The site on this target, a winged helix-turn-helix transcriptional regulator from Hymenobacter, poses a problem of mixed chemistry. Its helices offer hydrophobic side chains, while a neighbouring loop alternates glutamate, arginine and glutamate. A binder has to cover the greasy surface and accommodate charges of both signs beside it.

Target sequence: MPVIPAEPTGVPVIDALAERIARRDQPRDTTDPRRFEPDRIRARIAEALRPLVPGRNSRGYGTMSHICYAFVEREASTTAQLAAAAGVQRIAAGHALGSLVRAGVLRWANVGTHRYYRLTRFGEDWLLALARCETPPAAPATGQ

The starting binder is a nanobody, numbered sequentially along its chain: EVQLVESGGGLVQAGGSLRLSCVASGITSGFHMMAWYRQPPGNERDWVATIAKLLIVYADSVKGRFTVSRDNAKNTLYLQMNSLEPEDTATYYCWDFDNKIWGQGTLVTVSS

Backbone model:
Amino acid sequence: MPVIPAEPTGVPVIDALAERIARRDQPRDTTDPRRFEPDRIRARIAEALRPLVPGRNSRGYGTMSHICYAFVEREASTTAQLAAAAGVQRIAAGHALGSLVRAGVLRWANVGTHRYYRLTRFGEDWLLALARCETPPAAPATGQ
Amino acid sequence: EVQLVESGGGLVQAGGSLRLSCVASGITSGFHMMAWYRQPPGNERDWVATIAKLLIVYADSVKGRFTVSRDNAKNTLYLQMNSLEPEDTATYYCWDFDNKIWGQGTLVTVSS
């Protein structure tokens, strides 16, 4: 194996190879000390949402990313709690939640008179990977 | 009002261990993400570790030697530091991402 440089060389092919080798040989970590800050995690979530929920504008991905990010700390949440976390009206949160359920990231169940949202198994693995700066799993096929 | 108070710092020989605590007072509600940072003398504050329900991650320089944990019932964040090296000498701070507040810091000095 060639010696892998400690810092990027600026040559994309070499830098991509170095990155792949480092991921195989070390835990999934990066050099950016700010990569685990909430805004950075939300940015990765927003980008990862584009293939899962295509056709939204940046505000829509922003809303969904705030909602997904709330589950880094929370196990279950109501529409009202998630609307507050995203800083949007309840109707807008409801639209975002519907999209996330259809995409397989979230599911819900009624507890008493309230609907509570939770991550699916895919959603947990997907969100954890994004929070850790790792490649998220592909969405499961519908009906599987 | 939310305040964070670190404790457990002190002087320790290289190879030794210390456990830092960060107690939140003023009771914050809900879930939150917490981190440890450190500021070596004459340098900027460096990230050490982050913990949330779904996420525990460490800086490369401390991985395998430091362990972050928390007790949500006591509103306390911990940092177990093992195999300490002189380069670990710093003032250690806890950070609360939700309330955007720092603690006062606790000094750790690792002697050769």
């Amino acid at each position: 194996m060639p010696v892998i440089p400690a810092e990027p060389t600026g040559v994309p092919v070499i830098d991509a190879l170095a990155e792949r080798i480092a991921r195989r040989d070390q835990p999934r970590d990066t050099t950016d000390p700010r990569r685990f800050e909430p805004d950075r995690i939300r940015a990765r979530i927003a980008e990862a949402l584009r293939p899962l929920v295509p056709g939204r504008n940046s505000r829509g991905y922003g809303t969904m990313s705030h909602i997904c990010y709330a589950f880094v700390e929370r196990e279950a949440s109501t529409t009202a709690q998630l609307a507050a976390a995203a800083g949007v009206q309840r109707i807008a949160a409801g639209h975002a939640l519907g999209s996330l359920v259809r995409a397989g990231v979230l599911r819900w169940a009624n507890v008493g008179t309230h609907r509570y949202y939770r991550l699916t198994r895919f959603g947990e693995d997907w969100l954890l990977a994004l929070a850790r700066c790792e490649t998220p799993p592909a969405a499961p096929a519908t009906g599987q | 009002e939310v305040q964070l108070v670190e404790s457990g710092g002190g002087l320790v020989q290289a190879g030794g261990s210390l456990r830092l605590s960060c107690v939140a007072s003023g009771i914050t509600s809900g879930f939150h993400m917490m981190a440890w940072y450190r500021q070596p003398p004459g340098n900027e504050r460096d990230w050490v570790a982050t913990i949330a329900k779904l996420l525990i991650v460490y800086a490369d320089s401390v991985k395998g030697r430091f362990t972050v944990s928390r007790d949500n019932a006591k509103n306390t964040l911990y940092l177990q530091m093992n195999s300490l090296e002189p380069e670990d000498t710093a003032t250690y701070y806890c950070w609360d991402f939700d309330n955007k507040i720092w603690g006062q810091g606790t000094l750790v000095t690792v002697s050769s």

Every structure and every change in binding described here comes from computation, with nothing measured. Each variant is built on the baseline, the best design so far, and compared with it. The swapped residues always belong to the binder.

At the start, the binder's CDR2 loop lies against target Val72, Leu127, Leu128, Ala131 and Arg132. CDR1 meets target Glu73 and Pro38, CDR3 also touches Pro38, and framework Trp47 rests on target Phe36.

## Position 54

Swapping Leu54 to Pro in CDR2 is predicted to be harmful, so the baseline stays. Leucine packs against target Val72, Leu127 and Leu128 and shares a backbone hydrogen bond with Val72. With proline, the model finds no reliable placement. The ring has less reach and restricts the backbone, either of which could spoil the fit.

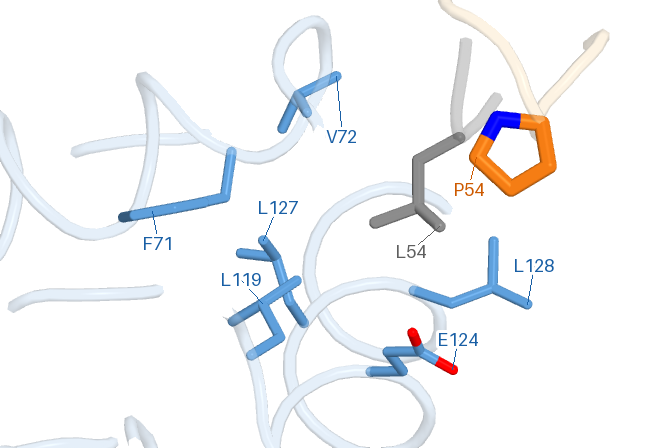
Leu54 to Pro, overlaid on the earlier pose near Val72, Leu127 and Leu128, with the old side chain gray, the new one orange and target residues blue. Here and below, any dashes link polar atoms that lie close in one sampled model; some don't hold up in repeat predictions, and the text doesn't count them.

## Position 98

With Asp98 to Arg in CDR3, predicted binding is much stronger, and this variant becomes the baseline. Aspartate has no lasting contact with the target. Arginine forms a salt bridge with target Glu73, which apparently outweighs having the positive Arg74 close by. Elsewhere, binder Met33 gains a backbone hydrogen bond to Glu73, and Trp47 picks up target Pro33.

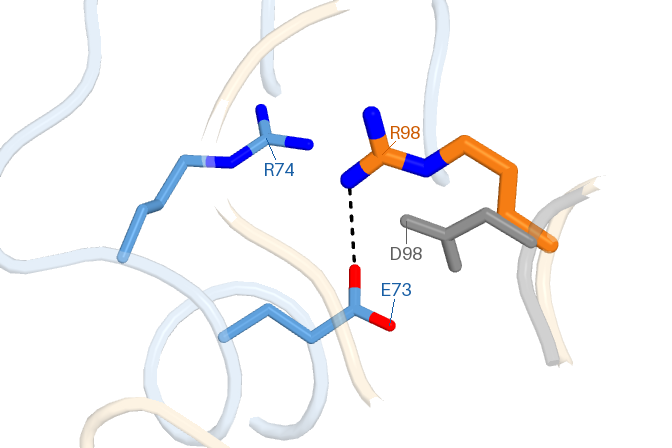
Asp98 to Arg, shown with target Glu73 and Arg74.

## Position 97

Changing Phe97 to His in CDR3 scores far below the baseline and is dropped. Both rings lie against target Glu37 and Pro38, although the binder shifts. The contacts alone do not explain the loss, but a smaller, more polar ring may cover the nonpolar proline less well.

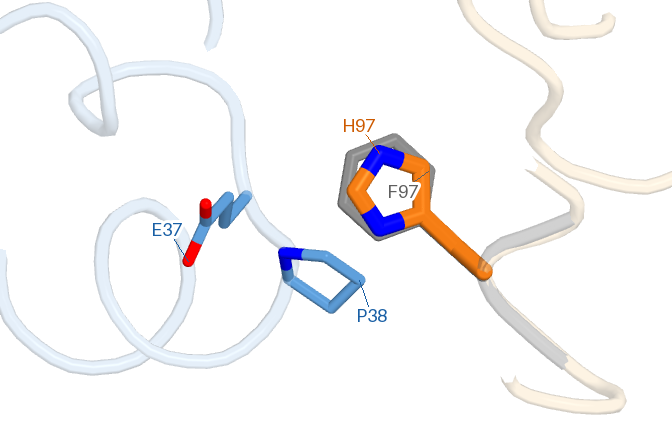
Phe97 to His beside target Glu37 and Pro38, with the old binder overlaid on the new pose.

## Positions 33 and 98

A variant combining Met33 to Ala in CDR1 with Arg98 to Ala in CDR3 is far less likely to bind, by the model, and neither swap is kept. In the baseline, Met33 touches target Pro38 and Tyr69, while Arg98 pairs with Glu73. With both trimmed, the binder's position becomes uncertain. Lost packing and lost charge are both plausible causes, and this variant cannot separate them.

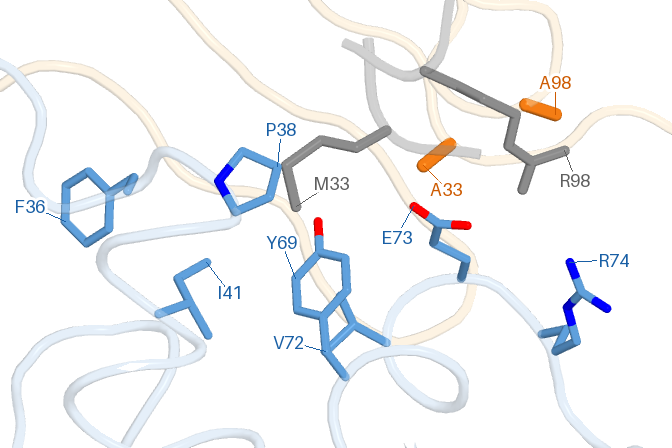
Met33 to Ala and Arg98 to Ala, with target Pro38, Tyr69, Glu73 and Arg74.

## Position 97 again

Phe97 to Lys is predicted to be very harmful and is discarded. The ring that covers target Glu37 and Pro38 is gone, and no trustworthy complex emerges. Lysine might seem a natural partner for Glu37, but together with histidine it suggests that this spot needs a broad nonpolar face.

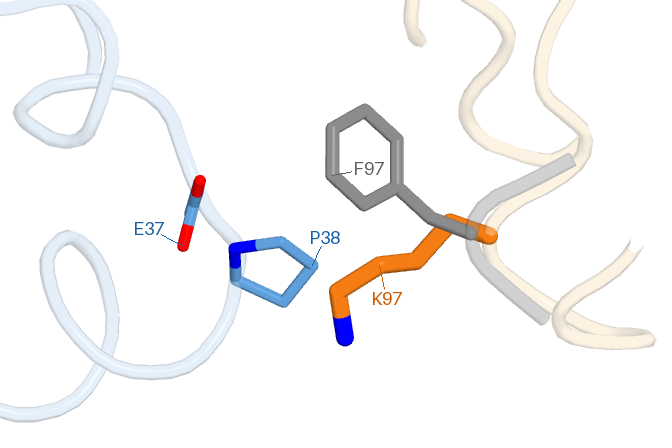
Phe97 to Lys, overlaid on the earlier pose by target Glu37 and Pro38.

## Position 57

Predicted binding is much weaker after Val57 to Tyr in CDR2, so valine stays. It sits against target Phe36 and Arg132, whereas the tyrosine variant cannot be placed with confidence. The space may be too tight for a large ring.

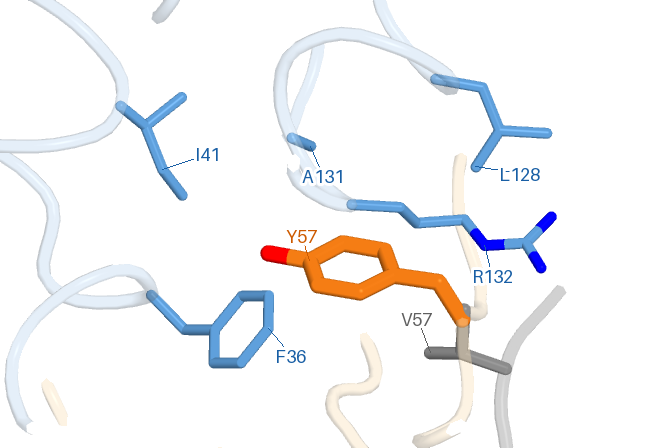
Val57 to Tyr, shown with target Phe36, Ala131 and Arg132.

## Position 53

Lys53 to Leu in CDR2 scores above the baseline and is carried forward with Arg98. Both residues make a backbone hydrogen bond with target Val72 and lie along Glu73 and Arg74, and leucine adds contact with Glu75. Charged side chains have nonpolar stems, so fuller packing along this loop may explain the gain.

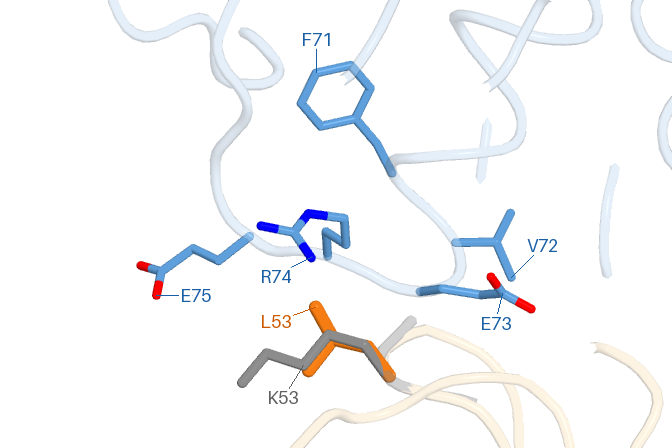
Lys53 to Leu beside the target stretch from Phe71 to Glu75.

## Positions 52 and 57

Together, Ala52 to Met and Val57 to Ser, both in CDR2, make binding far less likely by the model, and the baseline holds. Alanine touches target Val72 and valine touches Phe36, but the variant has no dependable binding mode. Methionine could crowd the first contact, or serine could leave the second poorly covered. Neither can be blamed alone.

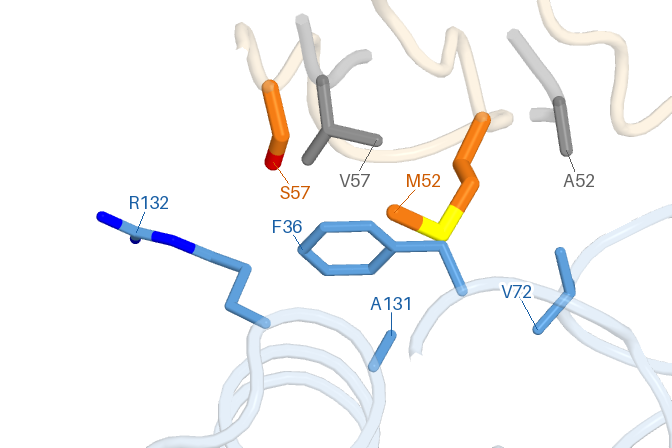
Ala52 to Met and Val57 to Ser, with target Phe36 and Val72.

## Position 55

The swap Leu55 to Gln in CDR2 scores far below the baseline and is set aside. Leucine packs against target Ala131 and Arg132, and with glutamine the model cannot settle on an arrangement. The two are similar in size, which points to the cost of putting a polar amide against a largely nonpolar surface.

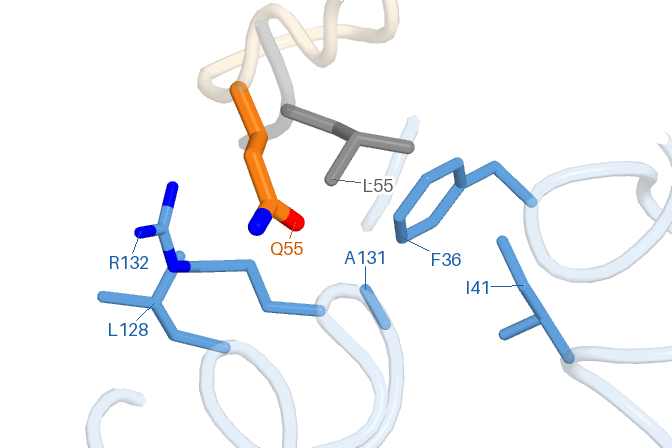
Leu55 to Gln, overlaid on the earlier pose near target Phe36, Ala131 and Arg132.

## Positions 32 and 53

Pairing His32 to Gly in CDR1 with Leu53 to Arg in CDR2 is predicted to be helpful, and both enter the baseline. Glycine gives up most of histidine's contact with target Glu73. Arginine keeps leucine's contacts and adds hydrogen bonds to the target backbone at Phe71 and Arg74.

The binder also shifts, bringing its Leu54 against target Leu17, Ile56 against Ile21, and Val57 against Pro27. This wider hydrophobic footprint may contribute, but the gain cannot be assigned to either swap alone.

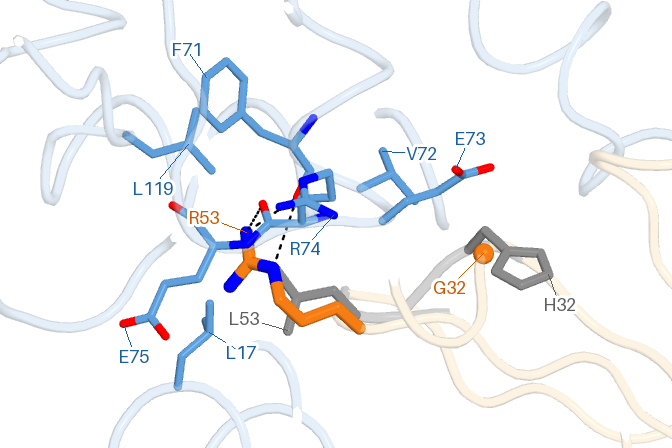
His32 to Gly and Leu53 to Arg near target Phe71, Glu73 and Arg74, with the old binder overlaid on the new pose.

## Position 33

With Met33 to Trp, predicted binding is far weaker, so methionine remains. Tryptophan leaves target Pro38 for Phe36 and Ile41. Binder Tyr37 gains contact with target Pro33, but CDR2 loses its hold on Leu17, Ile21 and Pro27. The bulky ring seems to find room at the expense of packing elsewhere.

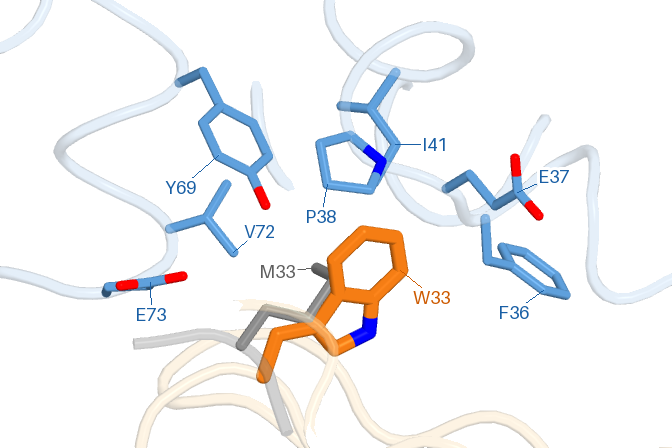
Met33 to Trp among target Phe36, Pro38 and Ile41.

## Position 53 again

Arg53 to Tyr is predicted to be harmless but no improvement, and arginine stays. Tyrosine loses the hydrogen bonds to the backbone of target Phe71 and Arg74. It keeps the backbone bond with Val72 and the packing from Glu73 to Glu75, and also reaches Leu17. Positive charge thus appears dispensable here.

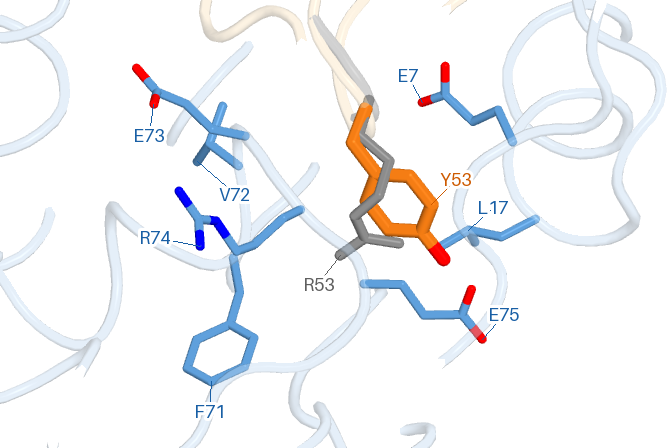
Arg53 to Tyr, with target Leu17 and the stretch from Phe71 to Glu75.

## Position 54 again

Leu54 to Ile scores about level with the baseline, which is retained. Isoleucine still touches target Val72 and Leu127, trades Leu17 for Leu128, and lacks the backbone bond with Val72. Neighbouring CDR2 contacts with target Ile21, Gln26 and Pro27 also lapse. An aliphatic side chain of this size seems to matter more than those particular contacts.

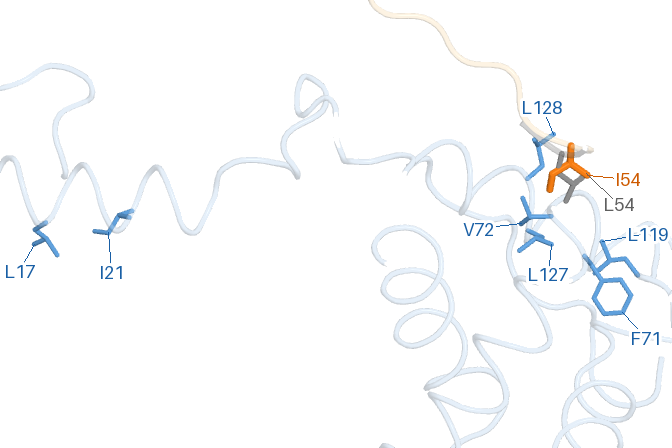
Leu54 to Ile among target Leu17, Val72, Leu127 and Leu128.

## Another swap at 54

The model rates Leu54 to Gly as much less likely to bind, and it is not kept. Without the side chain that meets target Leu17, Val72 and Leu127, no convincing complex forms. Glycine can still make backbone hydrogen bonds, so the likely causes are an unfilled hydrophobic patch and a floppier loop.

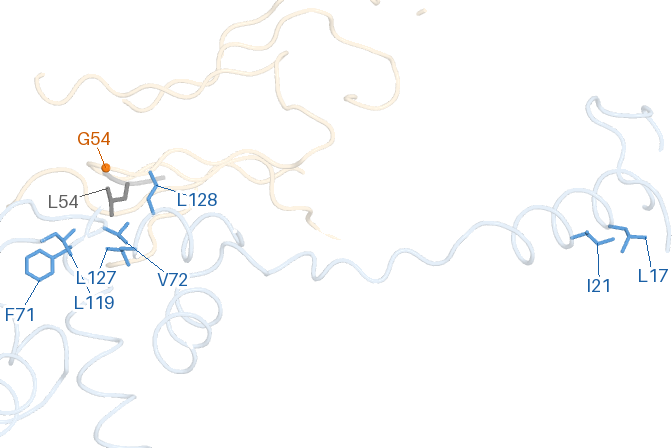
Leu54 to Gly, shown with target Leu17, Val72 and Leu127.

## Position 55 again

Replacing leucine here, Leu55 to Tyr, is predicted to be very harmful, leaving the baseline unchanged. Leucine touches target Phe36, Ala131 and Arg132. Tyrosine keeps Ala131, reaches Ile41 and Val72, and hydrogen bonds to Tyr69. However, the binder shifts and its Met33, Trp47 and Leu54 lose contact with target Pro38, Pro33 and Leu17, respectively. The new bonds, including some from Arg53 to target Glu73, apparently cannot repay that disruption.

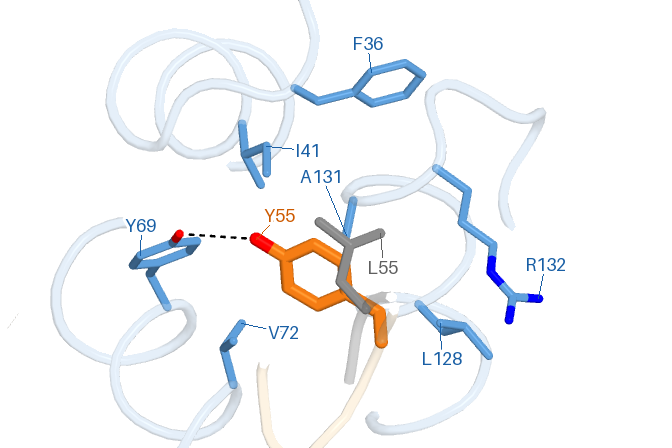
Leu55 to Tyr among target Ile41, Tyr69, Val72 and Ala131.

## A further swap at 54

Leu54 to Tyr scores well below the baseline, a large loss, so leucine stays. The backbone bond with target Val72 survives, but the binder docks differently, with tyrosine against Val72 and Glu73 and away from Leu17 and Leu127. The ring probably does not fit where leucine and isoleucine do.

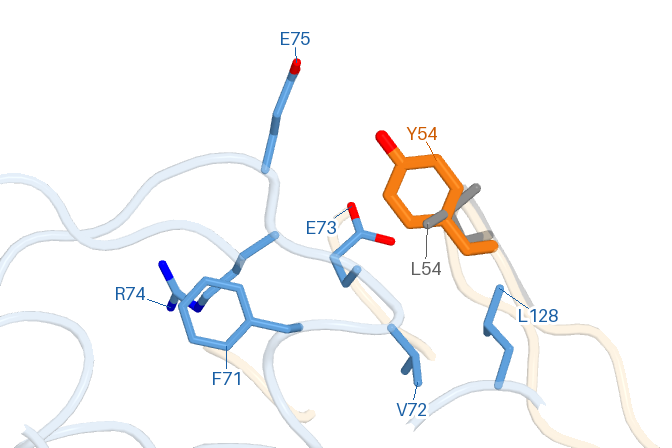
Leu54 to Tyr near target Val72 and Glu73, with the old binder overlaid on the new pose.

## Another swap at 53

Predicted binding is essentially unchanged by Arg53 to Trp, and the baseline stands. Like tyrosine, tryptophan preserves the backbone bond with target Val72 and covers Glu73 to Glu75, without arginine's extra hydrogen bonds. Binder Ala52 regains target Val72 while Ile56 loses Ile21. This position seems open enough for quite different large side chains.

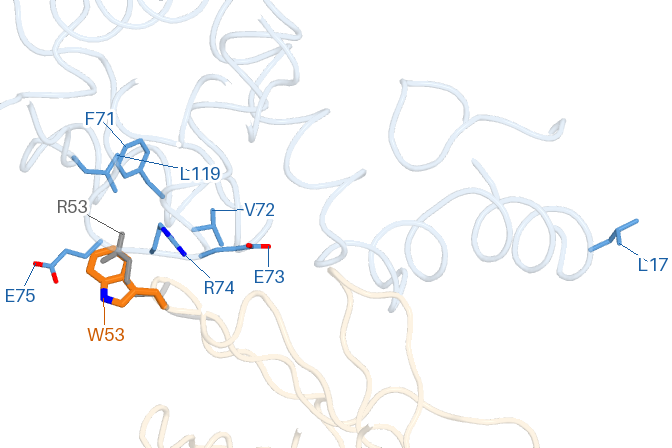
Arg53 to Trp alongside target Val72, Glu73, Arg74 and Glu75.

## Position 33 again

Met33 to Leu is predicted to be neutral, so it is not adopted. Leucine maintains the packing on target Pro38 and adds a backbone hydrogen bond to Glu73, while binder Ala52 again touches target Val72. A medium-sized nonpolar residue appears sufficient here.

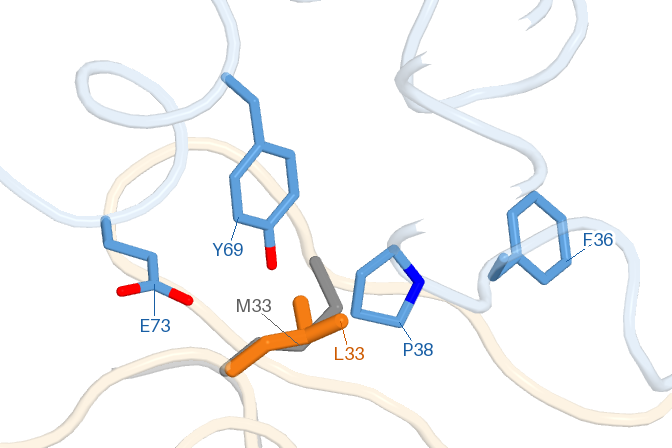
Met33 to Leu by target Pro38 and Glu73, with the old binder overlaid on the new pose.

## The resulting design

The best design overall carries His32 to Gly, Lys53 to Arg (by way of leucine) and Asp98 to Arg. Its predicted binding is far stronger than that of the start, and its interface is modelled with confidence.

Final sequence: EVQLVESGGGLVQAGGSLRLSCVASGITSGFGMMAWYRQPPGNERDWVATIARLLIVYADSVKGRFTVSRDNAKNTLYLQMNSLEPEDTATYYCWDFRNKIWGQGTLVTVSS

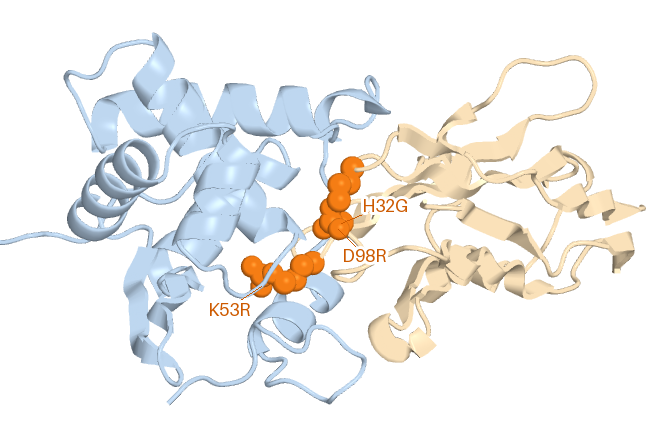
The whole final complex, with the target pale blue, the binder pale orange and side chains that differ from the start as orange spheres.

## What this target wants

The predictions favor a closely fitted hydrophobic core in the binder's CDR2. Position 54 needs leucine or isoleucine against target Val72 and Leu127, position 55 prefers leucine by Phe36, Ala131 and Arg132, and the compact Val57 suits Phe36. Around target Pro38, they favor phenylalanine at binder position 97 and methionine or leucine at 33.

At the charged loop, arginine at binder position 98, paired with target Glu73, gives the largest predicted gain. Position 53 accepts arginine, tyrosine or tryptophan, each lying along Glu73 to Glu75 with its backbone bonded to Val72. Glycine at 32 is supported only as part of a paired swap.

The predictions argue against larger aromatic side chains at 33, 54, 55 and 57, polar replacements at 55 and 97, and glycine or proline at 54. An added contact seems to be worth little here if it displaces the surrounding hydrophobic packing.